The target is an HTH LytTR-type domain-containing protein from Spirosoma, possibly a single domain of the full protein. Its site consists largely of loops, along with short helical stretches and a little strand.

Target sequence: MKRLPGKRGEHHYDPQQVLYLTGHINYSFLHLLNGEVVMSCRTLKWFEDQWPQFLRVHKKVLINQTYIASCKPAGNSTDTNYITMINDTSFEIARRRVPGVLNLLAQLELMSA

Starting design, a 65-residue minibinder: SEERFRRTIRRLIRIQRQFVGDDEAFREQIFNEAFQISRILGISEEEALRIADELIDEFLRALSQ

Predicted structure:
């Protein structure tokens, strides 16, 4: 466990230190920029509600949009869409989430231009 | 790559400015995060800090206009 004393003295993480989160039934795992993985008793939904810069791409995956490297459409109409983070970790985008995710990525491209 | 690094730092700068108003603290926060990002992207520490400094200056200059 890593403590951040300048962050209110609680065991909260600065969202900008988090690359992405993965979920399990009762836990979330925070994947930090420094490579550490930290377990939380909070759900992905809890983090999603608190951290507006995070994007839900799968029921078990919440990513920090700051650190998206690319989004690769698969080559055919039976396609799986993937999003790749700056550390080359890739996640499948759940099919029903694809339109919302692509819309947010378009907005993100405008912001980073 | 350098382009990937620049794009990431620009996003970071815009987000962090919402939470850090003091220019000195803001620079310090961005440099700290840029160092970590540079390790992920294979950018040398020296080059990462130079690029981050450049992008911070551009951003702050644009705000003053």
């Amino acid at each position: 466990m890593k403590r951040l004393p300048g962050k209110r003295g609680e065991h909260h993480y600065d969202p900008q230190q988090v690359l992405y989160l993965t979920g399990h039934i009762n836990y979330s795992f925070l994947h930090l920029l420094n490579g550490e993985v930290v377990m939380s008793c909070r759900t992905l939904k809890w983090f999603e509600d608190q951290w507006p810069q995070f994007l839900r791409v799968h029921k078990k995956v919440l990513i920090n949009q700051t650190y998206i490297a690319s989004c690769k459409p698969a080559g055919n109409s039976t396609d799986t869409n993937y999003i790749t983070m700056i550390n080359d970790t890739s996640f499948e985008i759940a099919r029903r989430r694809v339109p919302g995710v692509l819309n947010l990525l378009a907005q993100l491209e405008l912001m980073s231009a | 790559s350098e382009e990937r690094f620049r794009r990431t730092i620009r996003r970071l700068i815009r987000i962090q400015r919402q939470f850090v108003g003091d220019d000195e603290a803001f620079r310090e926060q961005i440099f700290n995060e840029a160092f970590q990002i540079s390790r992920i992207l294979g950018i040398s520490e020296e080059e990462a800090l130079r690029i981050a400094d450049e992008l911070i200056d551009e951003f702050l200059r644009a705000l003053s206009q």

The binder's first helix initially lay along the target's Thr66 to Ala69 segment and reached Glu109 and Met111, while its second faced the target's Asp14, Gln17, Leu33, Tyr67 and Ile86. All structures and binding outcomes here were computed rather than measured. Each variant was made from, and compared with, the baseline, meaning the best design up to that point.

## Variant 1: positions 36 and 41

Gln36 to Glu with Leu41 to Phe was predicted to be very harmful. In the binder's second helix, Gln36 had hydrogen-bonded to target Gln17 and rested on Leu33, while Leu41 lay against target Ile86. The variant had no reliable pose, and the effects of added charge and added bulk could not be separated.

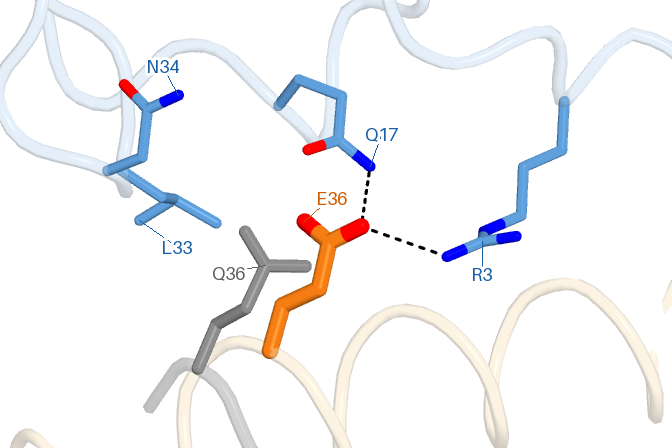
Gln36 to Glu near target Gln17, Leu33 and Asn34, with the old side chain in gray, the new one in orange and target residues in blue. Here and below, any dashes link polar atoms that lie close in one sampled model; the description keeps to bonds found in a majority of the models.

## Variant 2: position 41

With Leu41 to Trp alone, predicted affinity fell sharply. Leucine's contact with target Ile86 gave way to a complex that could not be modelled with confidence. There may be too little room here for a large ring, which would also fit the result with phenylalanine.

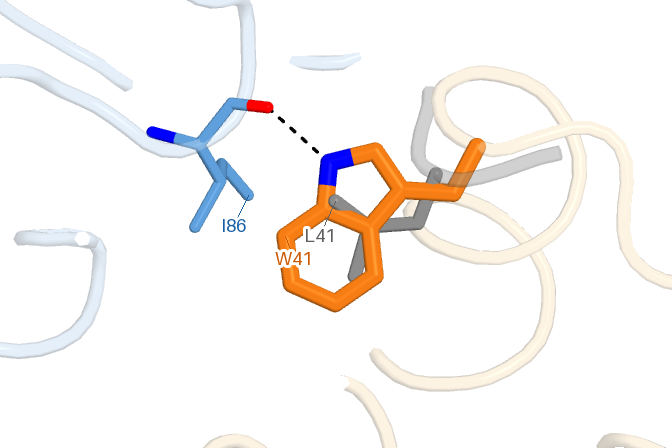
Leu41 to Trp beside target Ile86.

## Variant 3: position 37

Ile37 to Phe ranked far worse. The isoleucine, also in the second helix, had packed against target Tyr67, and its replacement left the binder's placement uncertain. Both side chains are hydrophobic, so shape probably mattered.

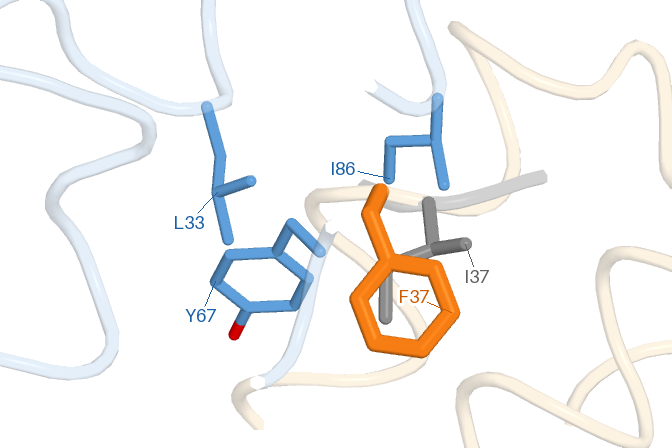
Ile37 to Phe among target Leu33, Tyr67 and Ile86.

## Variant 4: position 4

Arg4 to Tyr, at the start of the first helix, was predicted to be harmless but was not kept. Arginine had lain on target Ala69 and formed a salt bridge with Asp88, whereas tyrosine only grazed Ala69. The salt bridge appeared dispensable, as solvent-exposed ion pairs often are.

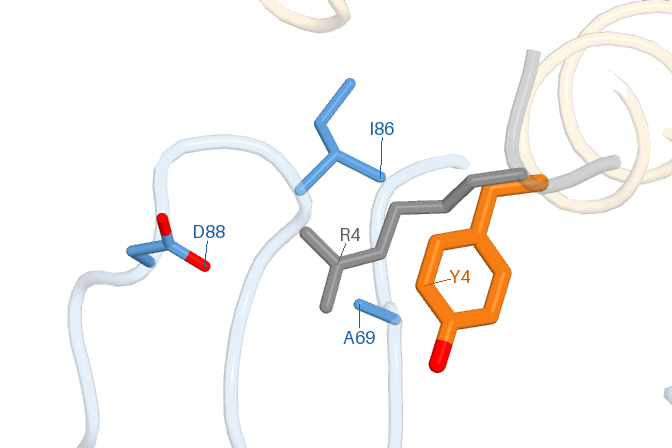
Arg4 to Tyr near target Ala69, Ile86 and Asp88.

## Variant 5: position 10

Computed binding held steady with Arg10 to Val, and the baseline stayed. Valine settled against target Ser112, which arginine had only brushed, while binder Ile15 lost its contact with target Thr66. This first-helix position seemed peripheral.

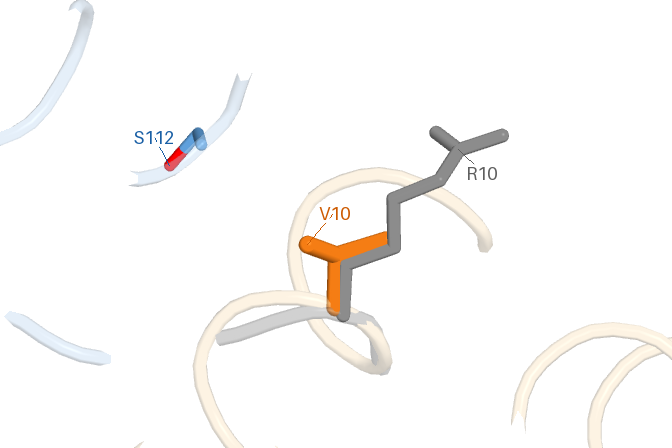
Arg10 to Val beside target Ser112.

## Variant 6: position 11

Arg11 to Leu was predicted to impair binding. From the first helix, arginine had packed on target Thr66, hydrogen-bonded to the Ile68 backbone and formed a salt bridge with Glu109. Leucine can make neither polar interaction, a likely reason why no dependable pose emerged.

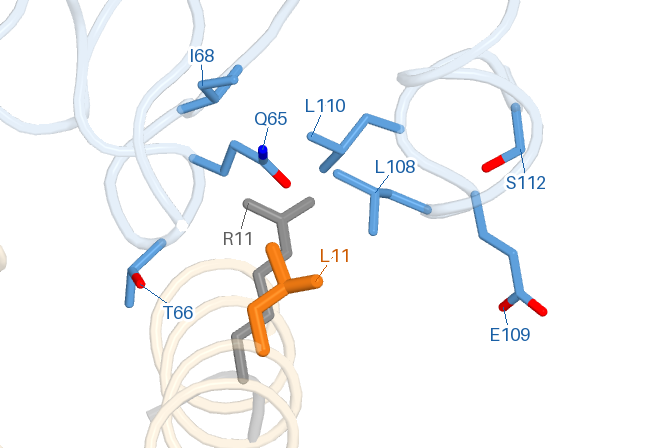
Arg11 to Leu near target Thr66, Ile68 and Glu109.

## Variant 7: position 29

Gln29 to Glu ranked about level with the baseline and was set aside. In the second helix, a hydrogen bond to target Asp14 was replaced by two negative charges lying close together. The contacts do not explain why this cost so little.

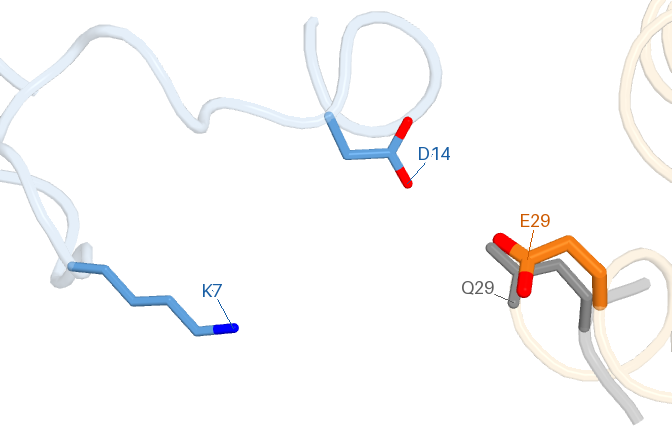
Gln29 to Glu near target Lys7 and Asp14.

## Variant 8: position 11

Computed binding went down with Arg11 to Glu, and no trustworthy pose was found. Glutamate cannot donate arginine's hydrogen bond to the target's Ile68 backbone and would be expected to repel Glu109. As with leucine, losing the long, positively charged donor was the probable cause.

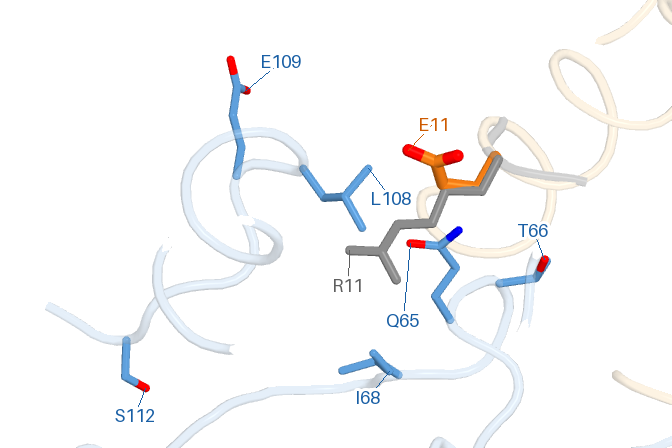
Arg11 to Glu near target Thr66, Ile68 and Glu109.

## Variant 9: positions 4 and 16

Arg4 to Met with Gln16 to Tyr was predicted to improve binding, and both mutations entered the baseline. Methionine gave up the salt bridge to target Asp88 but kept Ala69 and reached Ile86, a suitably nonpolar partner. Further along the first helix, tyrosine preserved the packing on the target's own Gln16 and added a hydrogen bond to Asp14. Binder Gln36 lost its bond to target Gln17. Either mutation, or both, could have supplied the gain.

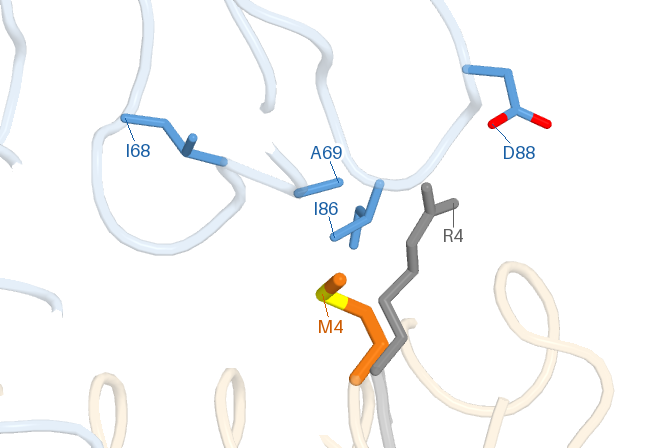
Arg4 to Met near target Ala69, Ile86 and Asp88.

## Variant 10: position 11

Arg11 to Gln ranked far worse than the new baseline. There, arginine had bonded to the target's Thr66 and Ile68 backbones and to Ser112, packed on Thr66 and Leu108, and paired with Glu109. Glutamine barely reached Thr66. Binder Arg7 picked up a bond to the Ile68 backbone, but binder Arg14 lost its own to target Met111. Polarity alone evidently could not replace arginine's reach and charge.

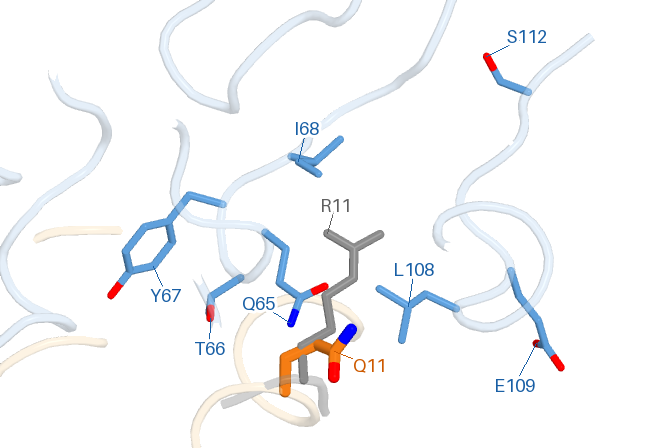
Arg11 to Gln near target Thr66, Ile68, Leu108, Glu109 and Ser112.

## Variant 11: positions 16 and 41

Predicted affinity fell when Tyr16 to Thr was combined with Leu41 to Asn. Threonine hydrogen-bonded to target Gln16, but tyrosine's packing there and its bond to Asp14 were gone. Asparagine only skimmed target Ile86, as leucine had in this baseline. The clearer loss of contacts was at position 16, although the pairing and shifts elsewhere left the cause open.

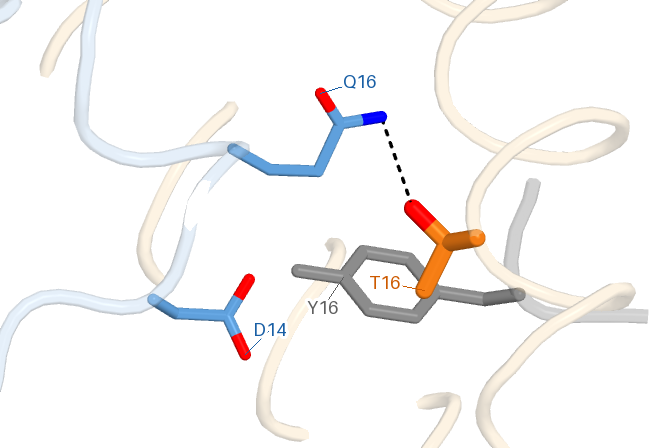
Tyr16 to Thr near target Asp14 and Gln16.

## Variant 12: positions 4 and 10

Together, Met4 to Ile and Arg10 to Trp left computed binding essentially unchanged, and neither was retained. Isoleucine kept target Ala69 but no longer reached Ile86. Tryptophan, like arginine, merely brushed the target around Ser112. Both positions again looked tolerant, though opposing effects could have cancelled.

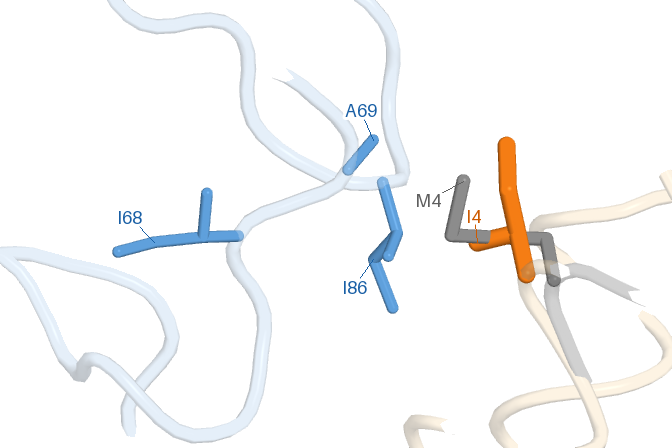
Met4 to Ile near target Ile68, Ala69 and Ile86.

## Variant 13: positions 12 and 37

Leu12 to Phe with Ile37 to Ala was predicted to impair binding severely, and gave no convincing pose. Leu12 had packed on target Gln16 and Thr66, and Ile37 on Tyr67. Phenylalanine may have crowded the interface, or alanine may have left a gap. The latter would fit a need for a closely matched side chain at 37, but neither change was isolated.

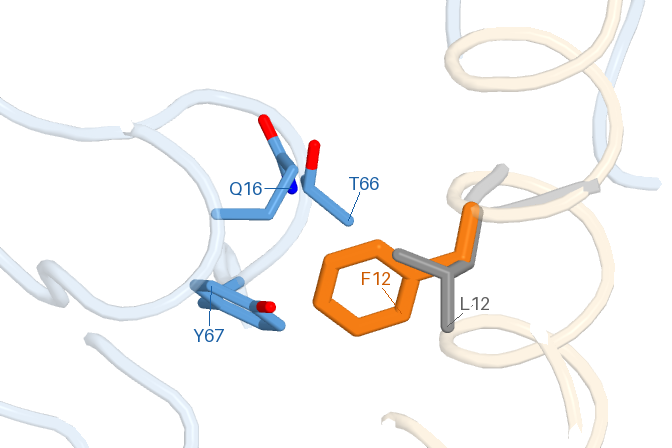
Leu12 to Phe near target Gln16, Thr66 and Tyr67, with the variant laid onto the earlier design's pose.

## Variant 14: position 15

Predicted affinity rose with Ile15 to Trp, which joined the baseline. Isoleucine had touched target Gln16 and Thr66 from the first helix. Tryptophan kept Gln16 and exchanged Thr66 for Pro15 and Gln53, while neighbouring binder Tyr16 gained packing on target Asp14. The broad indole ring probably helped by covering proline and glutamine surfaces beyond isoleucine's reach.

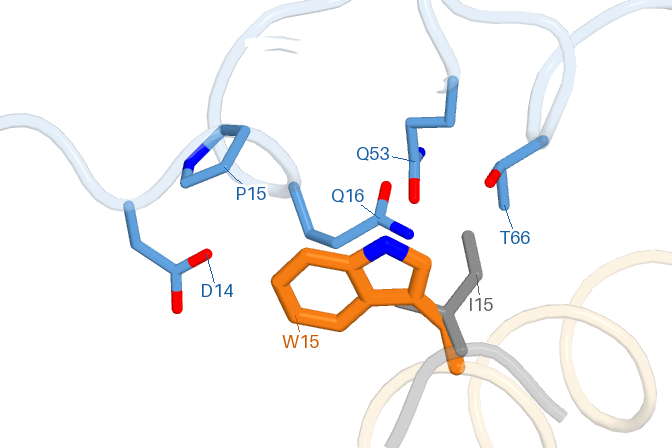
Ile15 to Trp near target Pro15, Gln16, Gln53 and Thr66.

## Variant 15: position 36

Gln36 to Leu was predicted to be helpful and was carried forward. Glutamine, no longer bonded to target Gln17, had been resting on Leu33 and Asn34, and leucine kept only Leu33. Elsewhere, binder Glu33 gained a hydrogen bond to target Tyr67, and binder Leu41 packed on Ile86 again. A nonpolar partner for target Leu33 may have seated the second helix better.

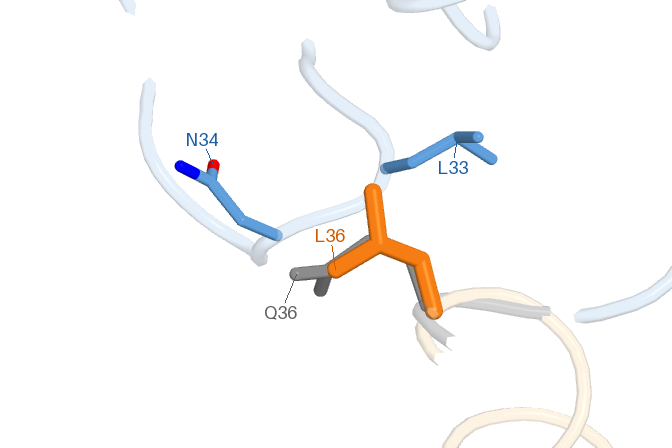
Gln36 to Leu beside target Leu33 and Asn34.

## Variant 16: position 62

Ala62 to Lys made no real difference to predicted affinity and was not adopted. Neither residue made lasting contact with the target from this spot in the third helix, which probably explains the result.

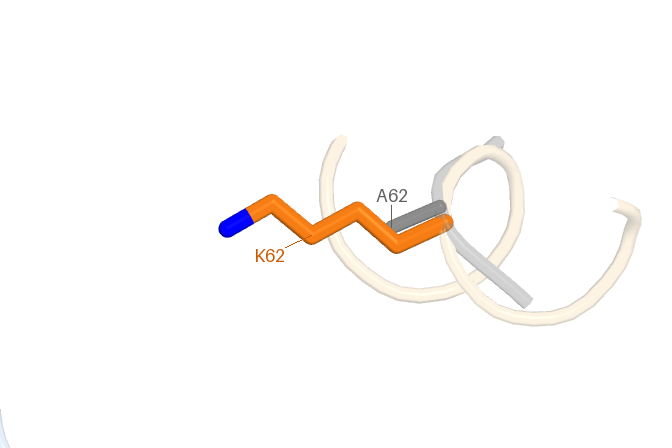
Ala62 to Lys, with no target residue close enough to be drawn.

## The overall best design

The best design was variant 15, carrying Arg4 to Met, Ile15 to Trp, Gln16 to Tyr and Gln36 to Leu. It ranked far better than the start, and its interface was predicted with confidence.

Final sequence: SEEMFRRTIRRLIRWYRQFVGDDEAFREQIFNEAFLISRILGISEEEALRIADELIDEFLRALSQ

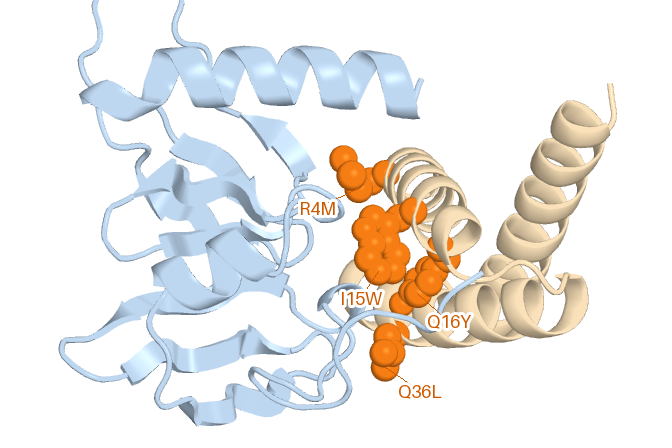
The whole final complex, with the target in pale blue, the binder in pale orange and the side chains that differ from the start as orange spheres.

## What this target wants

The predictions favored arginine at binder position 11, where it joined the target's Thr66 and Ile68 backbones to Glu109. Leucine, glutamate and glutamine all ranked worse. They also favored Trp15 over target Pro15, Gln16 and Gln53, with Tyr16 beside it bonding to Asp14, although tyrosine's contribution was never isolated. In the final model these rings and binder Phe19 also covered target Leu4.

Elsewhere, the models preferred medium-sized aliphatic side chains: binder Leu36 on target Leu33, Ile37 on Tyr67 and Leu41 on Ile86. Binder Leu12 and Ile40 made similar contacts but were never changed alone. Binder positions 4, 10, 29 and 62 appeared more forgiving.

The predictions argued most clearly against replacing Arg11 or placing a large ring at 37 or 41. Glu36, Phe12, Ala37, Thr16 and Asn41 in the binder also warrant caution, though each ranked worse only as part of a pair.